The target is a gamma carbonic anhydrase family protein.

Target sequence: MIKKYKETYPTIHDSCFVAENAVVIGKTTIQEGSSVWYHSVIRGDSEEIYIGKDTNIQDNCTLHTDLHHKLYIGNRVTIGHQAIVHGAHIEDEVLIGMGAIILNGAHIGKHSIIAAGALVPEHMIIPENSVVMGCPAKIKKEITQEQIESILHNAKHYKELGQEYKEMEDTQC

Starting binder: QFRLSPRVLDRLRNQQEMSADEYRALLEEMLAEAEEQGVEEAADLLRQALEAAAQGDRSEANYWIFKVLNSFPDARRAYIQ

A model of the two together, with the target as the first chain:
Amino acid sequence: MIKKYKETYPTIHDSCFVAENAVVIGKTTIQEGSSVWYHSVIRGDSEEIYIGKDTNIQDNCTLHTDLHHKLYIGNRVTIGHQAIVHGAHIEDEVLIGMGAIILNGAHIGKHSIIAAGALVPEHMIIPENSVVMGCPAKIKKEITQEQIESILHNAKHYKELGQEYKEMEDTQC
Amino acid sequence: QFRLSPRVLDRLRNQQEMSADEYRALLEEMLAEAEEQGVEEAADLLRQALEAAAQGDRSEANYWIFKVLNSFPDARRAYIQ
């Protein structure tokens, strides 16, 4: 369900898969090859939300913003099931683990992993190549090459899966 | 190369509890360390962080710090550890 907020409609590239029961509202941009999965809410009724290319927003996610805290999500990012991402800046090729909470003003650098269930506090700065865990989150170690390859593989997998689901929905009504 | 002192790094990792005044003091200390080391690229980025903080935009100020950490491997590595 794609809805306007006041006079602003989401700008969603036509290649994107958006599940029929996902809700995308207002000042939201989603670039080519990206996917928004079932029961996710992306609500751009405050600051803008930007989602780059080949990025997947998995099931039951909440993406929102506050005043002065726009949400930027780069290319080939994975937002795992049931994550909450609120007013943060996420660079390319990051993995946000399922059930993680990312709060206003967090900055997450390229090739970083936020472990499942982690809570990234407001304003936490996570430079590139970081593995982050816990509630509250701490930077635990530097990413390995195998972990980078896993991030890229998952982004590619969801890009292909999103295209498959998009084709199935186009033939179902 | 650019390095941040252990005290600065610890405060930066725990900035969420800082007041606006404490945060500005942290940025000023970071800028002083860049100037002491003669690293003008880091100093320029930190001056932009200070300008953003002066406007009350902590998110933008942190973006400039984020750029410093990503641009200077020694600072990044020490911050991560």

Every structure and outcome described here was computed, and none was measured.

The first trial made Leu69→Lys and Tyr79→Arg in the binder's fourth and fifth helices. Both original residues rested on target Pro127, and Tyr79 also touched Ile125 and hydrogen-bonded to its backbone. Predicted affinity decreased sharply. No reliable binding arrangement emerged, perhaps because positive charges suit this nonpolar patch poorly.

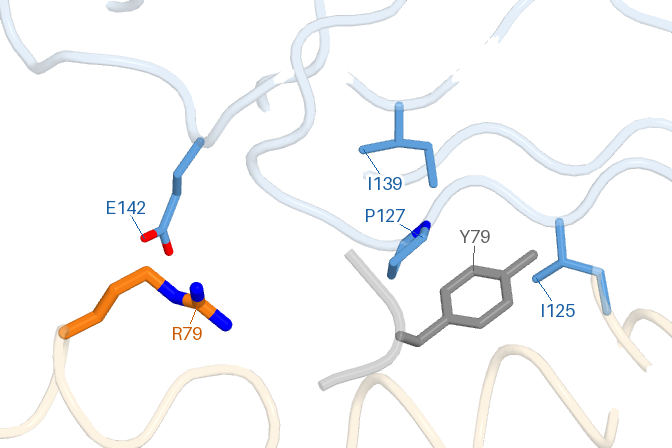
Tyr79→Arg, laid onto the baseline's pose near target Ile125 and Pro127, with the old side chain gray, the new one orange and the target blue. Dashes in these pictures mark polar contacts in a single prediction; some don't hold up in repeat predictions, and the text doesn't count them.

Next came Gln15→Glu and Gln16→Glu in the first helix, where Gln15 leaned on target His123 and Gln16 grazed Pro121 and Glu122. The pair was predicted to be harmless, though no help. Both glutamates only brushed the target, suggesting that this edge could accept negative charge. The baseline was retained.

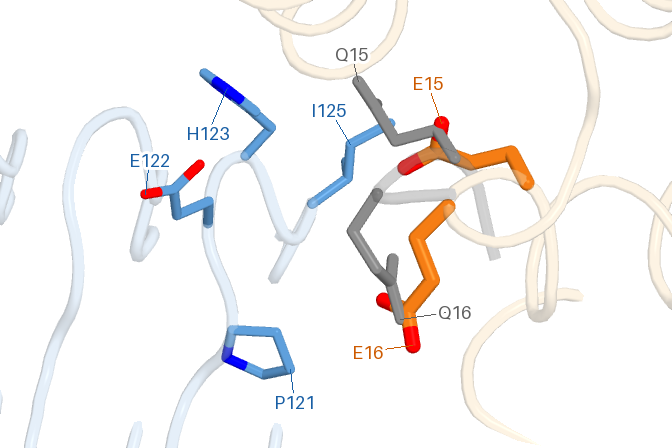
Gln15→Glu and Gln16→Glu beside target Pro121, Glu122 and His123.

Ile65→Val and Phe66→Asp altered the fourth helix. Ile65 touched target Ile125, while Phe66 spread across Glu91, His107, Ile108, Gly109 and Ile125. This was predicted to impair binding. Val65 kept its contact and Asp66 hydrogen-bonded to target His107, but a small acid probably could not replace the ring's broad coverage.

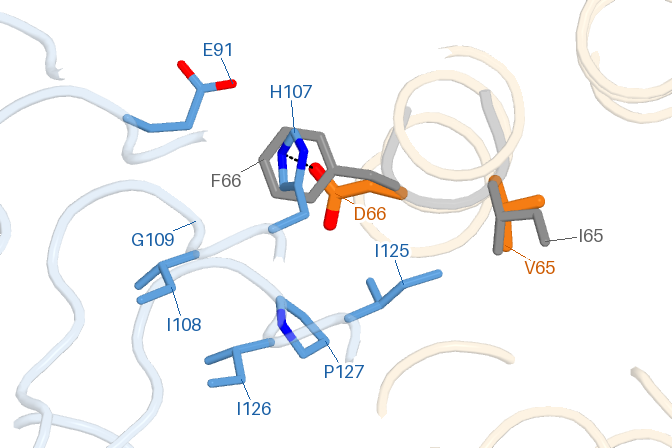
Phe66→Asp and Ile65→Val near target Glu91, His107 and Ile125.

Another trial paired Ile65→Val, again at target Ile125, with Glu33→Gln at a second-helix position lacking steady target contact. Predicted affinity increased, and both substitutions entered the baseline. Val65 still touched Ile125 and Gln33 stayed clear, so the contacts do not explain the gain. The result does point toward Asp66 as the previous trial's problem.

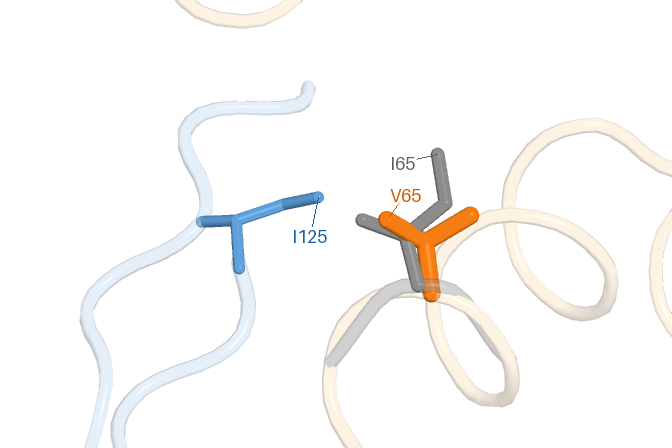
Ile65→Val next to target Ile125.

Gln16→Ala, Asn62→Glu, Tyr63→Phe and Phe66→Trp came together. Gln16 had been touching target Pro121 and bonding to Glu122's backbone, Asn62 lay against Ile125, Tyr63 met His107, and Phe66 covered its broad patch. The set was predicted to be very damaging. The binder could not be placed with confidence; added bulk at 66 or charge at 62 may have contributed.

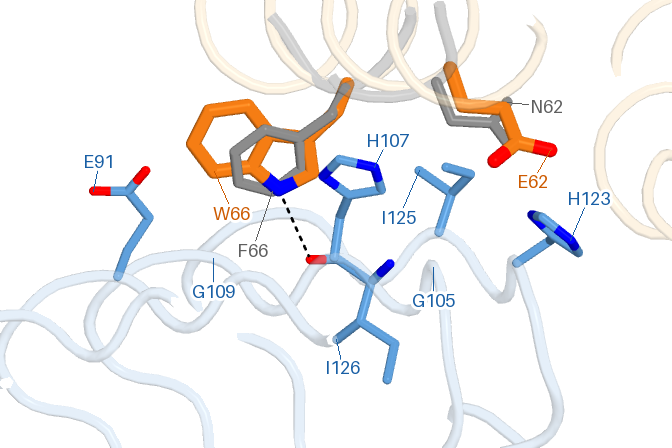
Phe66→Trp and Asn62→Glu near target Glu91, His107 and Ile125.

Gln16→Ile and Tyr63→Asn then replaced the same partners of target Pro121, Glu122 and His107. The prediction was a less stable complex. Ile16 touched Glu122 without the hydrogen bond, which its side chain cannot make. Asn63 bonded to His107, but binder Ser59 lost its backbone bond to that histidine, plausibly a poor trade.

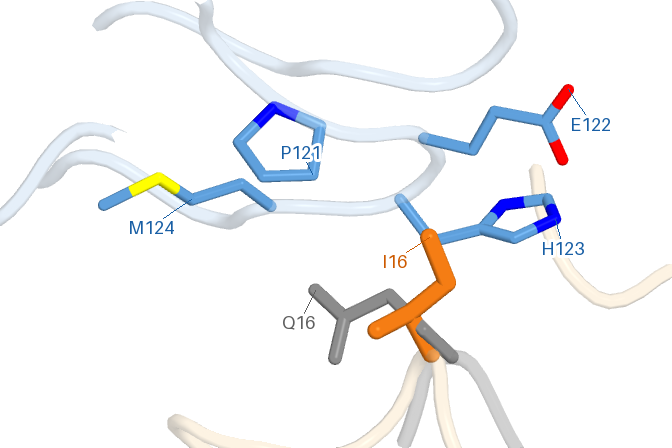
Gln16→Ile near target Pro121 and Glu122.

Asn62→Leu and Tyr79→Trp changed two neighbors of target Ile125. Tyr79 bonded to its backbone and also reached Pro127 and Ile139. Together they were predicted to be severely harmful. No dependable pose was found. Tryptophan lacks tyrosine's hydroxyl and leucine lacks asparagine's amide, so lost polar groups may have mattered.

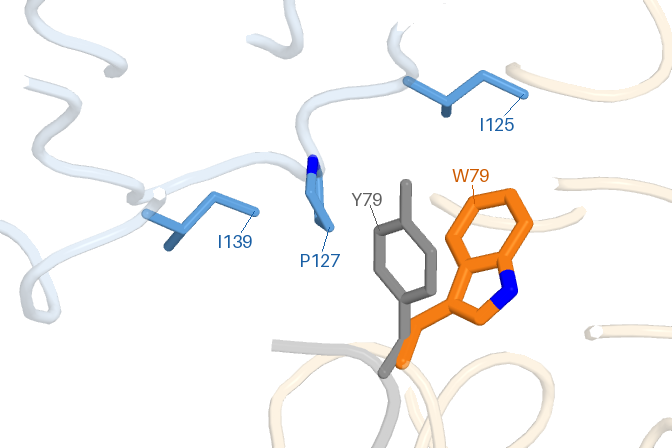
Tyr79→Trp beside target Ile125, Pro127 and Ile139.

In the fourth helix, Arg58→Asn and Tyr63→Phe replaced residues lying against target His123 and His107, respectively. Predicted affinity fell steeply. The shorter Asn58 hardly reached His123, while Phe63 kept His107 and added His89. Binder Gln16 and Ser59 lost their hydrogen bonds as Gln15 and Asn62 gained others, leaving the size of the drop hard to explain.

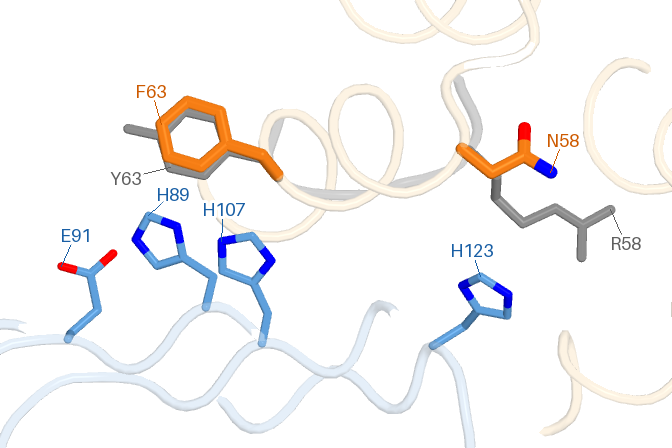
Tyr63→Phe and Arg58→Asn near target His89, His107 and His123.

The following trial combined Gln16→Ala, Asn62→Gly, Tyr63→Ile and Phe66→Pro, revisiting the contacts with target Pro121, Glu122, Ile125 and the surface around His107. It was predicted to destabilize the complex. Ala16 touched Glu122, Gly62 skimmed His107, Ile63 met His89, and Pro66 retained only His107 and Ile125. Coverage shrank, and glycine and proline may also have weakened the helix.

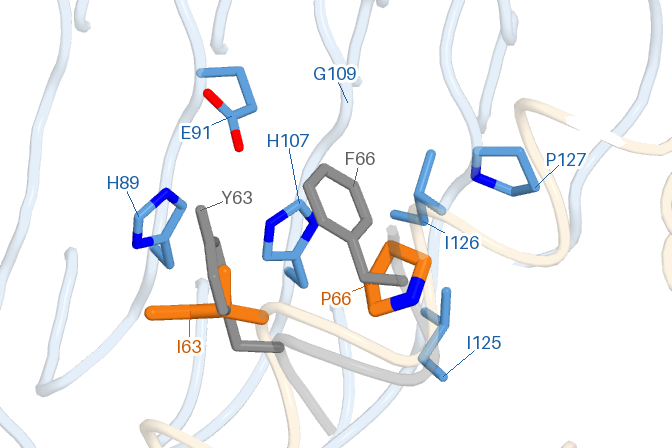
Phe66→Pro and Tyr63→Ile near target His89, His107 and Ile125.

Gln15→Asn, Val39→Ile, Leu45→Lys and Ser59→Thr were tried next. Gln15 rested on target His123 and Ser59 made a backbone hydrogen bond with His107, while loop residue Val39 and third-helix Leu45 had no lasting contact. The combination was predicted to be advantageous and became the baseline. Thr59 bonded to target His69, and Asn15 and Asn62 to His123's backbone, though Gln16 lost its bond to Glu122. The new bonds may have helped, but no substitution can be credited alone.

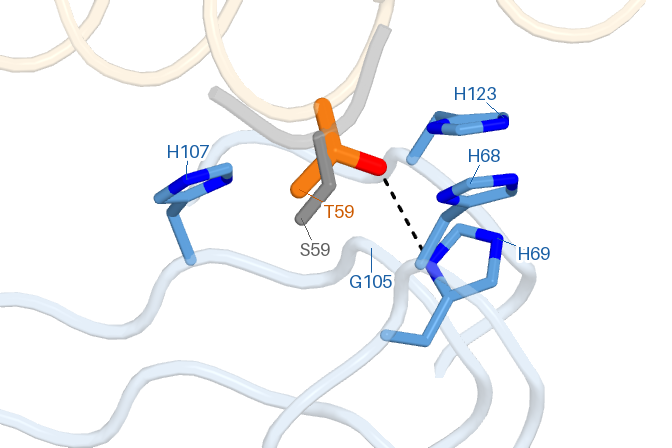
Ser59→Thr near target His69 and His107.

Asn62→Leu was then paired with Leu69→Lys. Asn62 now bonded to target His123's backbone and touched Ile125, while Leu69 lightly brushed Ile125 and Pro127. A large decrease in affinity was predicted. The binder's placement became uncertain, possibly because leucine cannot supply that hydrogen bond and lysine brings charge to a nonpolar surface.

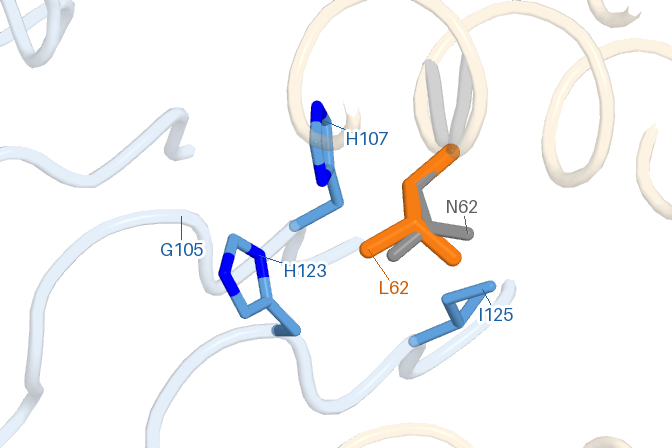
Asn62→Leu, laid onto the baseline's pose near target His123 and Ile125.

Leu69→Pro and Arg76→Lys addressed the region around target Pro127. Leu69 grazed it, and fifth-helix Arg76 lay along it and formed a salt bridge with Glu128. These substitutions were predicted to impair binding greatly, and no convincing complex formed. Proline could have disrupted the fourth helix, while lysine keeps the charge but lacks arginine's flat, widely bonding tip.

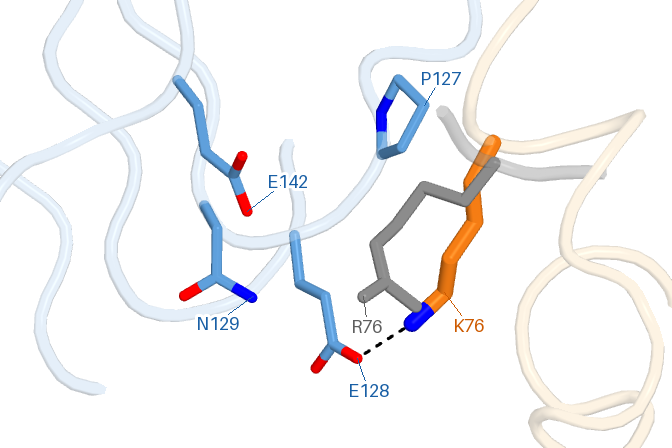
Arg76→Lys near target Pro127 and Glu128.

Asn15→Gln restored the original residue where asparagine bonded to target His123's backbone, and Ala75→Leu changed a fifth-helix position without steady contact. The pair was predicted to improve binding and was carried forward. The longer Gln15 kept the bond and reached Ile125. Binder Arg76 added a salt bridge with target Glu142, which Arg77 also touched. Leu75 made no steady contact, so any contribution was probably indirect.

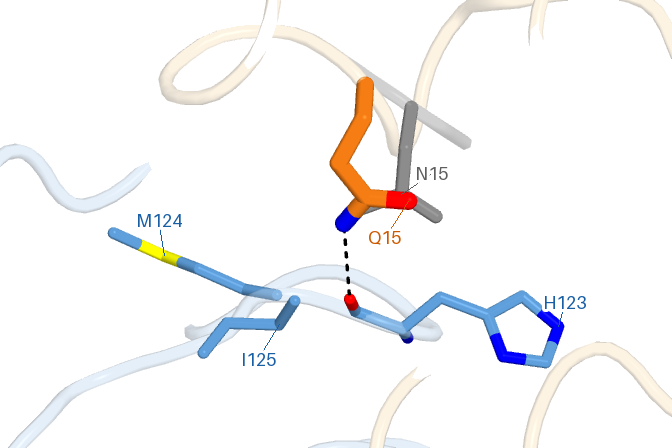
Asn15→Gln beside target His123 and Ile125.

Asn62→Gly came with Ile80→Phe. Asn62 engaged target His123 and Ile125, and Ile80, near the binder's end, touched Pro127, Ile139 and Lys141. Predicted affinity dropped substantially. Gly62 lost the hydrogen bond, and Phe80 met Ser130 and Ile139 but left Pro127 and Lys141. Both sites seemed to fit less closely.

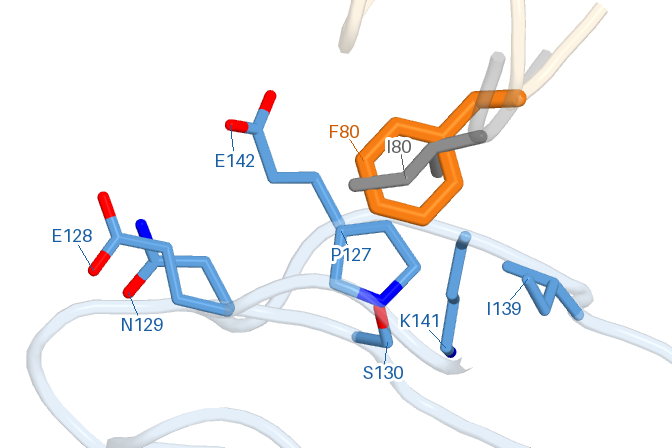
Ile80→Phe near target Pro127, Ser130, Ile139 and Lys141.

Tyr63→Glu and Arg76→Leu replaced a ring against target His89 and His107 and a side chain bridging Glu128 and Glu142. The change was predicted to be highly damaging. Glu63 scarcely met the histidines, and Leu76 kept only Pro127. Losing both aromatic contact and salt bridges likely explains the cost.

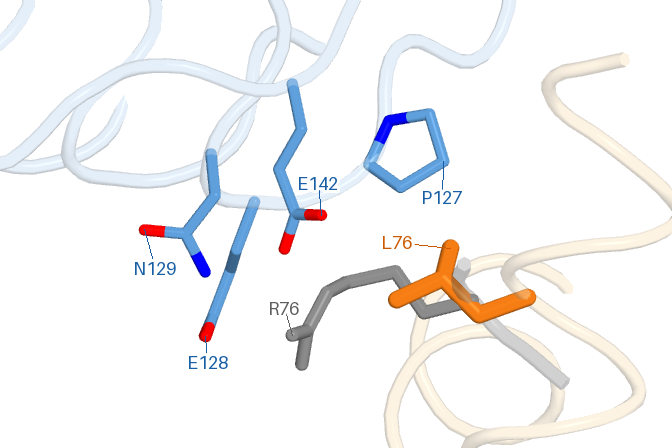
Arg76→Leu near target Pro127, Glu128 and Glu142.

Thr59→Arg, Asn62→Phe, Leu69→Val and Arg77→Lys formed another trial. Thr59 bonded to target His69 and His107, Asn62 bonded to His123, Leu69 skimmed Ile125 and Pro127, and Arg77 touched Glu142. The set was predicted to destabilize the complex strongly. No trustworthy pose remained, perhaps because bulky residues at 59 and 62 displaced small hydrogen-bonding ones.

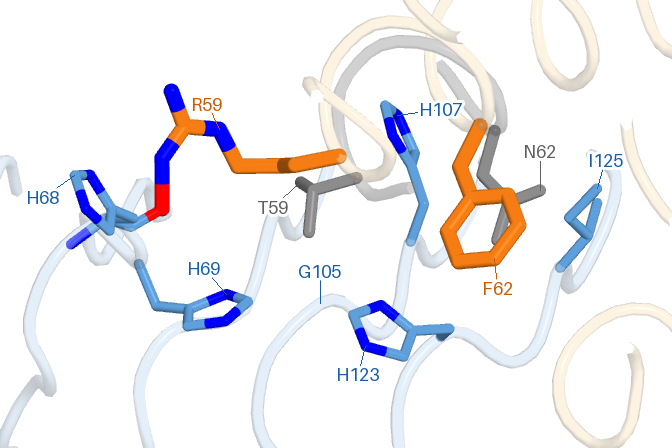
Thr59→Arg and Asn62→Phe near target His69, His107 and His123.

The best design was therefore the baseline established by Asn15→Gln and Ala75→Leu. It differed from the start by Glu33→Gln, Val39→Ile, Leu45→Lys, Ser59→Thr, Ile65→Val and Ala75→Leu, and had much higher predicted affinity and a confidently modelled interface.

Final binder: QFRLSPRVLDRLRNQQEMSADEYRALLEEMLAQAEEQGIEEAADKLRQALEAAAQGDRTEANYWVFKVLNSFPDLRRAYIQ

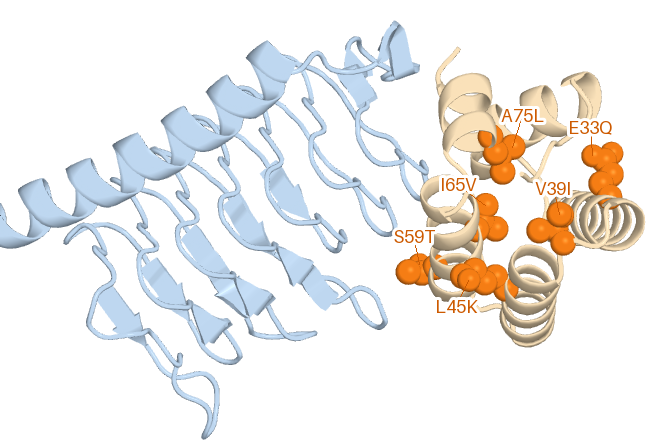
The final complex, with the target pale blue, the binder pale orange and side chains that differ from the start as orange spheres.

Although substitutions were always tested in groups, the predictions favored a consistent pattern. At the center, they favored binder Phe66 and Val65 against target Ile125, with Phe66 also spanning Glu91, His107 to Gly109, and Pro127. Nearby, binder Tyr63 offered a ring to target His89 and His107, and Arg58 a long side chain to His123.

Around that center, they favored hydrogen bonds from binder Thr59 to target His69 and His107, from Gln15 and Asn62 to His123's backbone, and from Tyr79 to Ile125's backbone. Binder Ile80 supplied branched, nonpolar contact with target Pro127 and Ile139, while Arg76 paired with the acidic Glu128 and Glu142.

The predictions argued against charge at binder positions 69 and 79, proline in the fourth helix, and replacing Asn62, Tyr63, Phe66 or Arg76. Every improving trial kept those residues and combined conservative interface substitutions with changes away from the target.